The surface this nanobody covers on the DUF333 domain-containing protein is mostly two stretches of strand, mixing hydrophobic and polar side chains, with loops around them.

Target: MKKLIVPMLVIVAAATSAFSTNASAKRSSALVPGFIPHNAQGTDCELKNSCSNVNNGIVCRVGQVSTGAQLKIMNDNDECVLTGYKP

Starting nanobody: EVQLVESGGGLVQPGGSLTLSCAASGFTSSIDFMAWYRQAPGKKRELVAGITSDGSPSYMDSVKGRFTISRDNAKNSVYLQMNSLRAEDTAVYYCAAYQYAGGTNEKYWGQGTLVTVSS

The two are predicted to dock like this:
């Protein structure tokens, strides 16, 4: 019996897809998935929580506590290598 | 068979409230992360709120203070209390569930429930 498992619907952060007339426009924060990377290349990613894609001075962590593991967010190539921030 | 079923959508006036529910069935182990996404016509699907298995919630900025996500791990259910609704909250809302299986995030989607905020 094969389950209908579709592992490929990773939510792609759309922060880089806004190519229209954004001269000096402030970046809107977006809630994006946050991951623990299990390899240096960022190709083995374990989703743990949500993060913000805008630097607010506080990195995203599991549980959003100072002792939590740092979470990374996806780049345009679905590699969890970018710094995520507290949502 | 894994299945996510949303309910609670409908037509509501600005300033009104709705509670969305999502029941997950067919899972044989715990669900690591549950979330609500929404998609308005002609827009990209966006993550509205998420909640970890230990109950730690997160929200997009525009819904903070108005929406509350919660989950019942015994029922594999997630809820979204939506208060102070605005026209811009009009969208199809989707429940999502995530499980990590050694190298792969398995993501499951519901079929969606429509929320219309209109006077």

Numbering is sequential along each chain, with no antibody scheme. At the start, the binder's CDR1 and CDR3 meet around target L47, CDR2 lies against target N49 and S50, and the framework covers target L31 to P33. Plausible as they may be, all the structures and binding effects here are computed predictions, not measurements.

Trial 1 is N105D, and predicted binding goes sharply downward. In CDR3, N105 hydrogen-bonds to the backbone of target C45 and L47, whereas the variant finds no reliable pose. Aspartate lacks the amide's donor group and brings a charge near acidic target residues, either of which could be responsible.

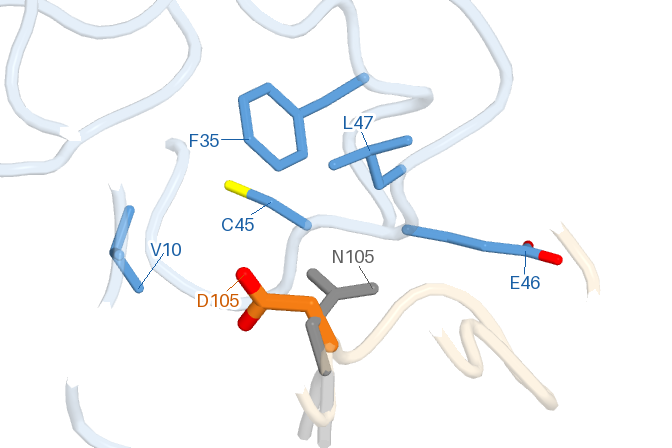
N105D overlaid on the earlier pose, with the old side chain gray, the new one orange, and target residues including C45 and L47 blue. The close-ups each come from a single predicted structure, whose polar contacts are dashed; a bond that most other predictions lack is treated as absent in the text.

Trial 2 concerns F33L/Y100A/G103H, and modelled binding worsens greatly. The binder gives up two rings: F33 in CDR1, which rests on target L47 and N49, and Y100 in CDR3, which contacts target H38, C45 and E46 and hydrogen-bonds to D44. Binder G103 only grazes that aspartate. No convincing complex emerges, and the blame cannot be divided.

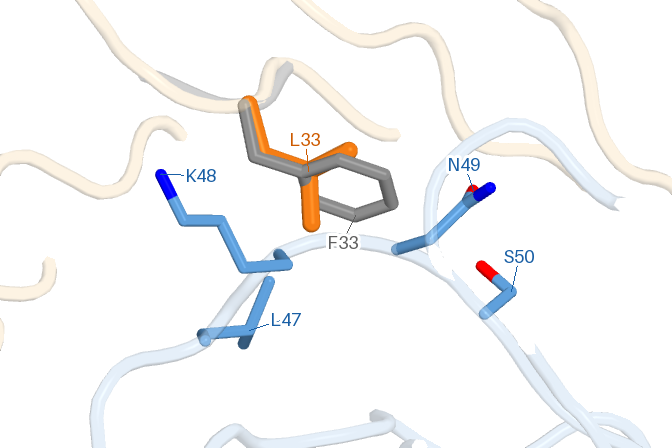
F33L overlaid on the earlier pose, beside target L47 and N49.

For trial 3, the prediction is that Y59N/Y100L/T104I weakens binding severely. Binder Y59 in CDR2 hardly reaches target L31, and T104 in CDR3 has no stable contact. The lost Y100 ring is the obvious suspect, but with three changes and no dependable pose, that remains a suspicion.

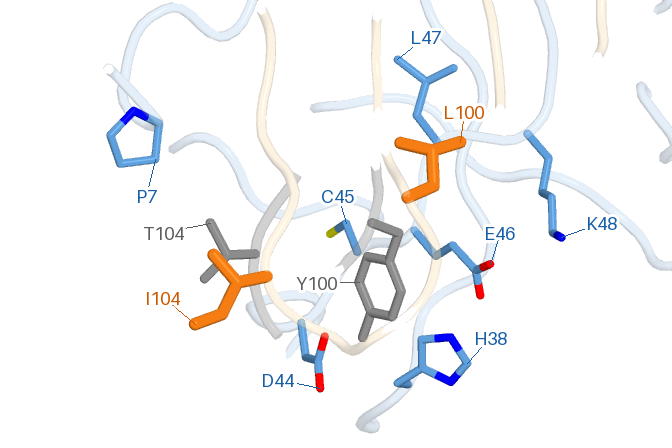
Y100L and T104I overlaid on the earlier pose, with target H38 and D44 to K48.

Carrying F33Y in trial 4, the binder is expected to roughly match the running best. The ring stays on target L47, trading contact with target N49 for a hydrogen bond to target S50 as the pose moves. The exchange appears even, and the starting design stays.

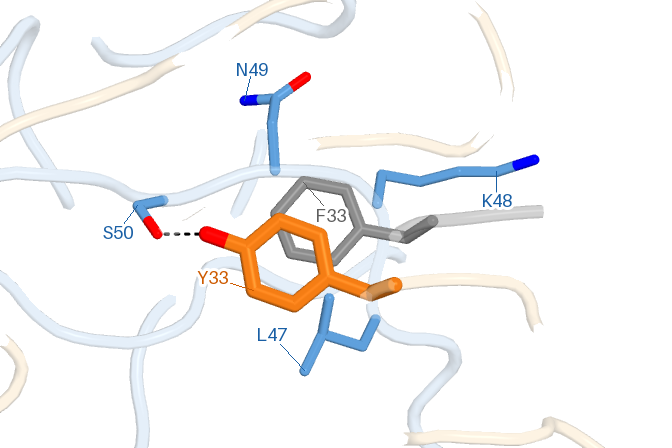
F33Y with target L47 to S50.

Trial 5 compares S58D with the running best, and the computed outcome is positive. This CDR2 residue keeps touching target P87, while its hydrogen bond to target S50 becomes a packing contact. That does not obviously explain the gain. S58D is carried forward.

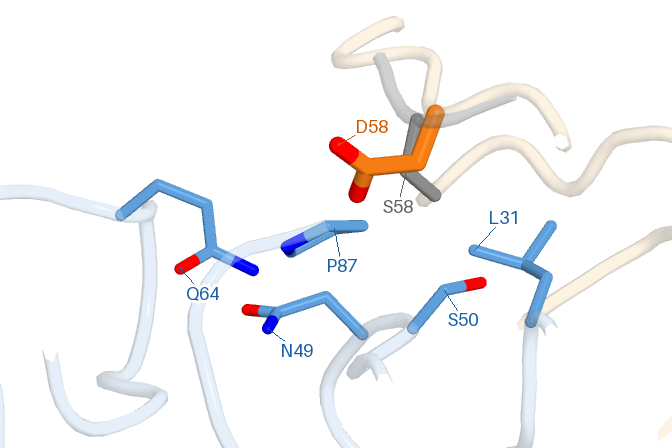
S58D with target S50, Q64 and P87.

Trial 6 is F33W, and the predicted direction is upward. Tryptophan keeps the contact with target L47 and drops the one with N49. Its broader ring may cover the leucine better than either smaller aromatic does. F33W joins the running best.

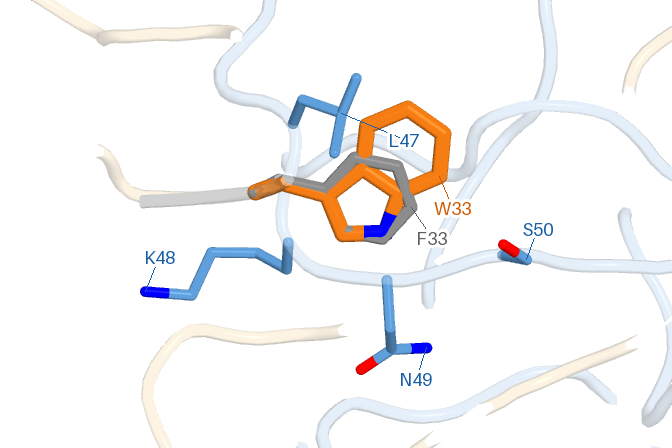
F33W with target L47 to S50, the old binder overlaid on the new pose.

In trial 7 the changes are G50S/T104K/N105Q, and modelled binding improves. The new CDR2 serine hydrogen-bonds to target S50, which glycine only brushed. Binder Q105 bonds to the backbone of target L47, where N105 was by now holding only that of C45. Binder K104 has no lasting contact, and D58 picks up target L31. No change can be credited alone, and all three are kept.

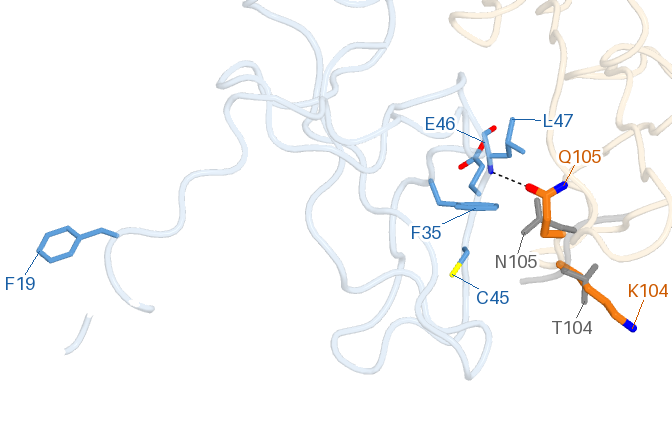
N105Q and T104K with target F35, C45 and L47.

The expectation for trial 8 is that S50N/T52V/Y59W weakens binding greatly. All three CDR2 positions keep their contacts, with target S50, N49 and, faintly, L31. Framework L47 does lose target P33, perhaps because of added bulk nearby, but the contacts explain little of so large a drop.

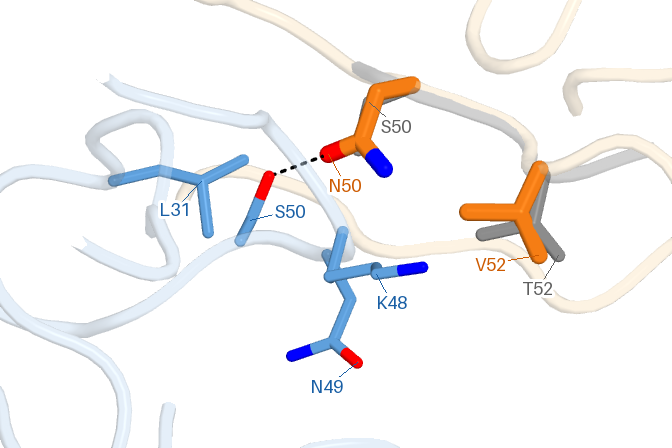
T52V and S50N with target L31, N49 and S50.

With D58S/Y100F/Q105N in trial 9, the predicted interaction is far weaker than that of the running best. The pose shifts, and binder F100 retains only target E46, losing H38, C45 and the D44 hydrogen bond. Binder S58 exchanges target S50 for P87, and N105 returns to the target C45 backbone. Position 100 loses the most, although this trial does not isolate it.

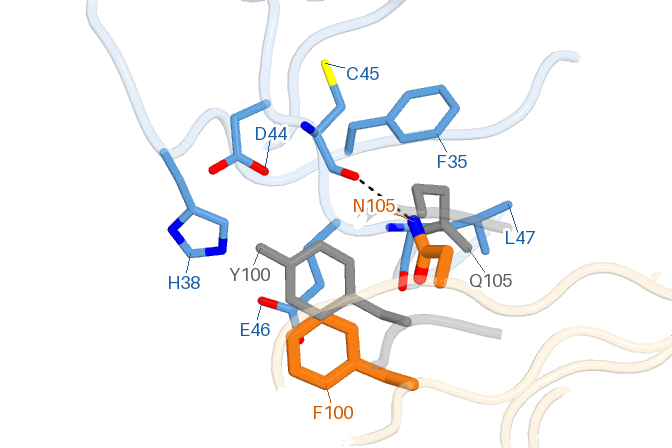
Y100F and Q105N with target H38 and D44 to L47.

Trial 10 sets Q105L against the running best, with a negative computed outcome. Leucine lies against target F35 and L47, but its side chain cannot hydrogen-bond to the backbone. Binder Y100 also loses target H38. The added packing, even with new bonds from binder D58 to target Q64 and the S50 backbone, apparently fails to compensate.

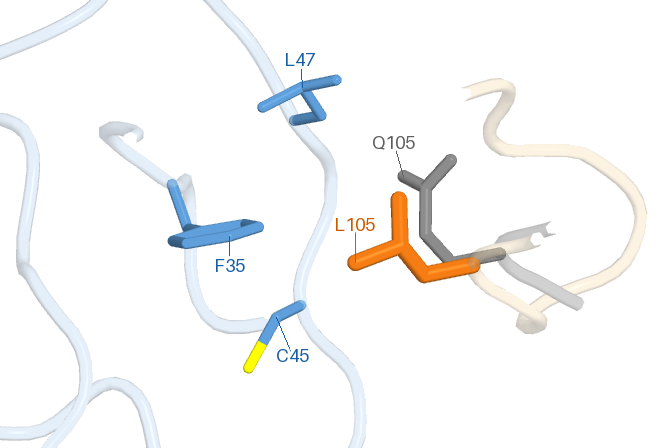
Q105L with target F35, C45 and L47, the old binder overlaid on the new pose.

Trial 11 is Y59L, and predicted binding moves downward. Either residue only skims target L31, yet binder Q105 loses its bond to the target L47 backbone. The tyrosine may matter indirectly, by supporting the nanobody's binding face.

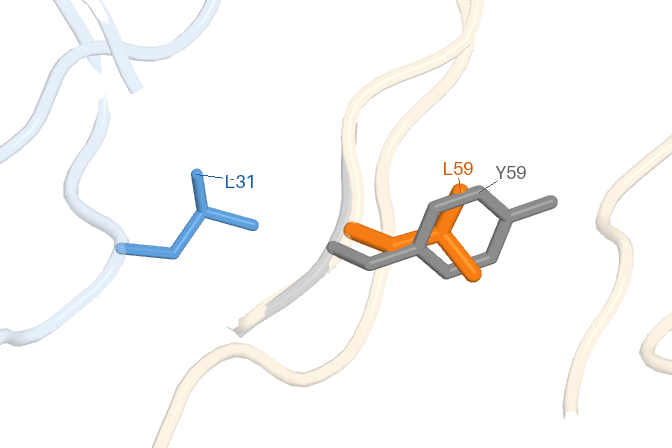
Y59L beside target L31.

Trial 12 concerns Y59V, and modelled binding worsens drastically, leaving no trustworthy pose. The marginal contact with target L31 cannot account for this. A short, branched valine could be a still poorer substitute for whatever support tyrosine supplies.

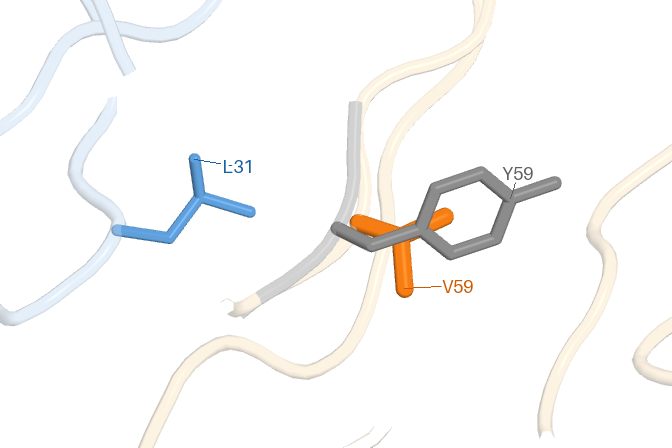
Y59V overlaid on the earlier pose, beside target L31.

For trial 13, the prediction is that D58Q weakens binding. Glutamine stays against target S50 but touches P87 instead of L31. Since aspartate also outperforms serine here, a short, negatively charged side chain may suit the site, though no salt bridge is evident.

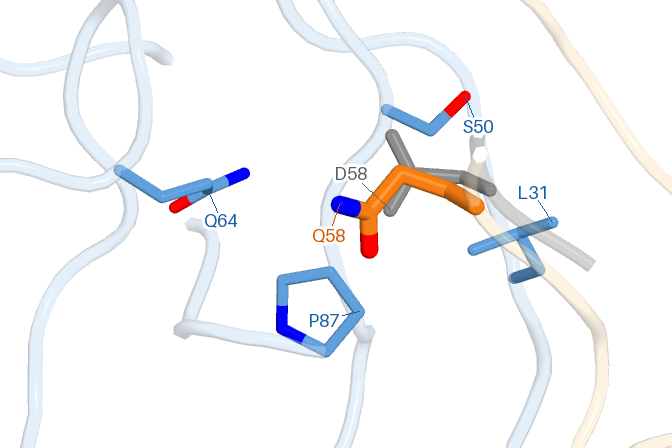
D58Q with target L31, S50 and P87.

Carrying W33F/D58S/Q105N in trial 14, the binder is expected to hold the target less well than the running best. These reversions restore contacts with target N49 and the C45 backbone, while binder residue 58 loses target S50 and Y100 loses target H38. The result agrees with the earlier gains from W33 and D58, without settling what Q105 contributes.

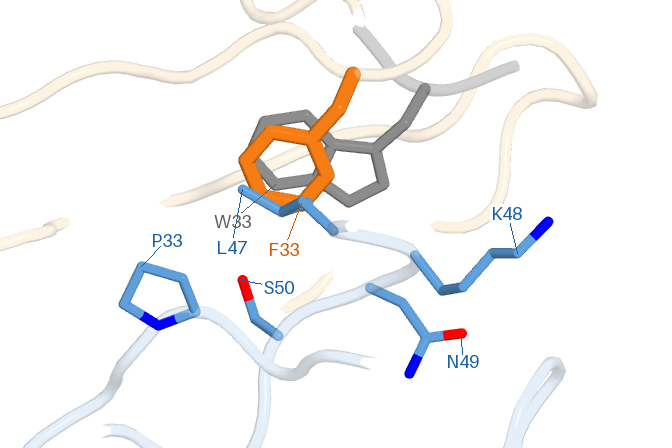
W33F with target P33, L47 and N49.

Trial 15 compares Y100F alone with the running best, and the computed outcome is strongly negative. Removing just the hydroxyl eliminates the bond to target D44. The pose moves, and the ring leaves target H38 and C45, keeping only E46. The hydroxyl probably anchors the ring, and its loss could suffice to explain trial 9.

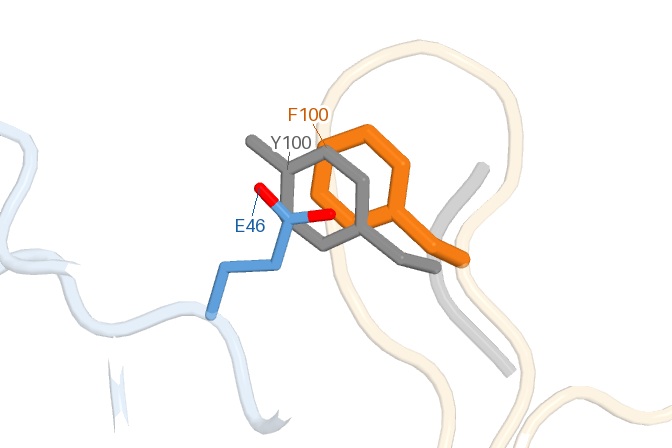
Y100F with target E46, the old binder overlaid on the new pose.

Trial 16 is Y100R, and the predicted direction is downward. Arginine might seem suited to target D44 and E46, but in the altered pose it merely rests against E46. Binder D58 loses target L31, and Q105 loses its backbone bond. The charge may soften the damage relative to phenylalanine without reproducing tyrosine's fit.

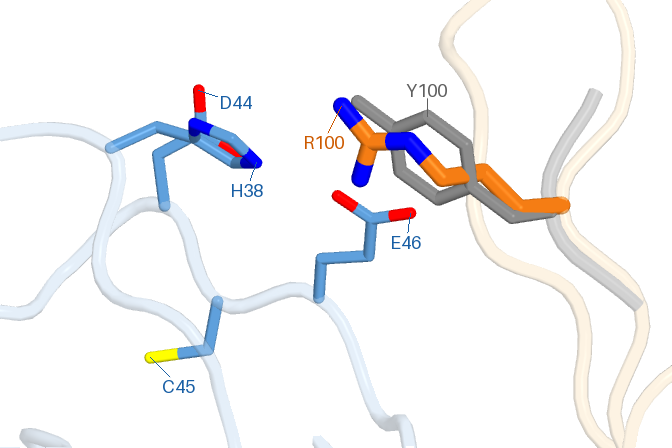
Y100R with target H38 and D44 to E46, the old binder overlaid on the new pose.

In trial 17 the change is G103E, and modelled binding worsens greatly. This CDR3 position now presses on target D44 and bonds to it through the binder backbone, but two negative charges end up close together. The pose shifts, with binder Y98 replacing Q105 as partner to the target L47 backbone. Repulsion, or the loss of glycine's flexibility, plausibly outweighs the new contacts.

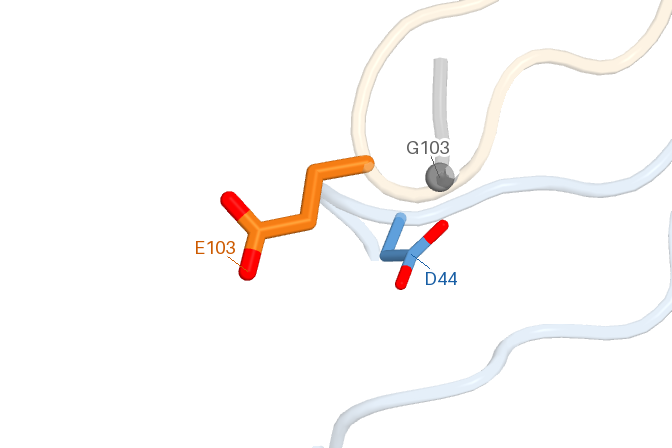
G103E with target D44, the old binder overlaid on the new pose.

The expectation for trial 18 is that Y98R/Y100I/G103K weakens binding severely. CDR3 loses the Y98 ring, which lies on target F35 and L47, along with the Y100 ring and hydroxyl, and no credible pose remains. Adding positive charge near the target's acidic residues does not appear to rescue it.

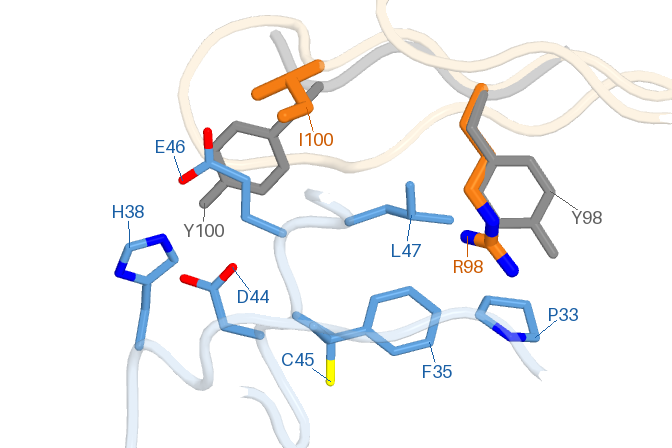
Y100I and Y98R overlaid on the earlier pose, with target F35, H38, D44 and L47.

The best design overall comes from trial 7 and carries F33W/G50S/S58D/T104K/N105Q. It is predicted to bind far better than the start, with a confidently modelled interface.

Final nanobody: EVQLVESGGGLVQPGGSLTLSCAASGFTSSIDWMAWYRQAPGKKRELVASITSDGSPDYMDSVKGRFTISRDNAKNSVYLQMNSLRAEDTAVYYCAAYQYAGGKQEKYWGQGTLVTVSS

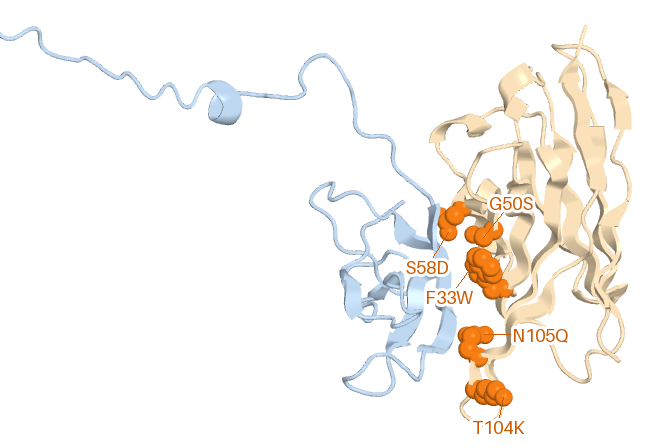
The final complex, target pale blue and binder pale orange, with side chains that differ from the start as orange spheres.

For this target, the predictions favor aromatic cover of target L47, from tryptophan at binder position 33 and tyrosine at 98, surrounded by well-placed polar groups. The clearest preference is tyrosine at binder 100, whose hydroxyl reaches target D44. Binder 105 does best with a neutral amide that bonds to the target backbone, and 58 with aspartate. The best design also has serine at 50, T52 against target N49, framework L47 on target L31 to P33, and D61 bonded to target S29, though none of these is tested alone.

The predictions argue against acidic residues at binder 103 or 105, against exchanging the backbone bond at 105 for hydrophobic packing, and against replacing Y100. They also favor keeping binder Y59, however little of the target it touches.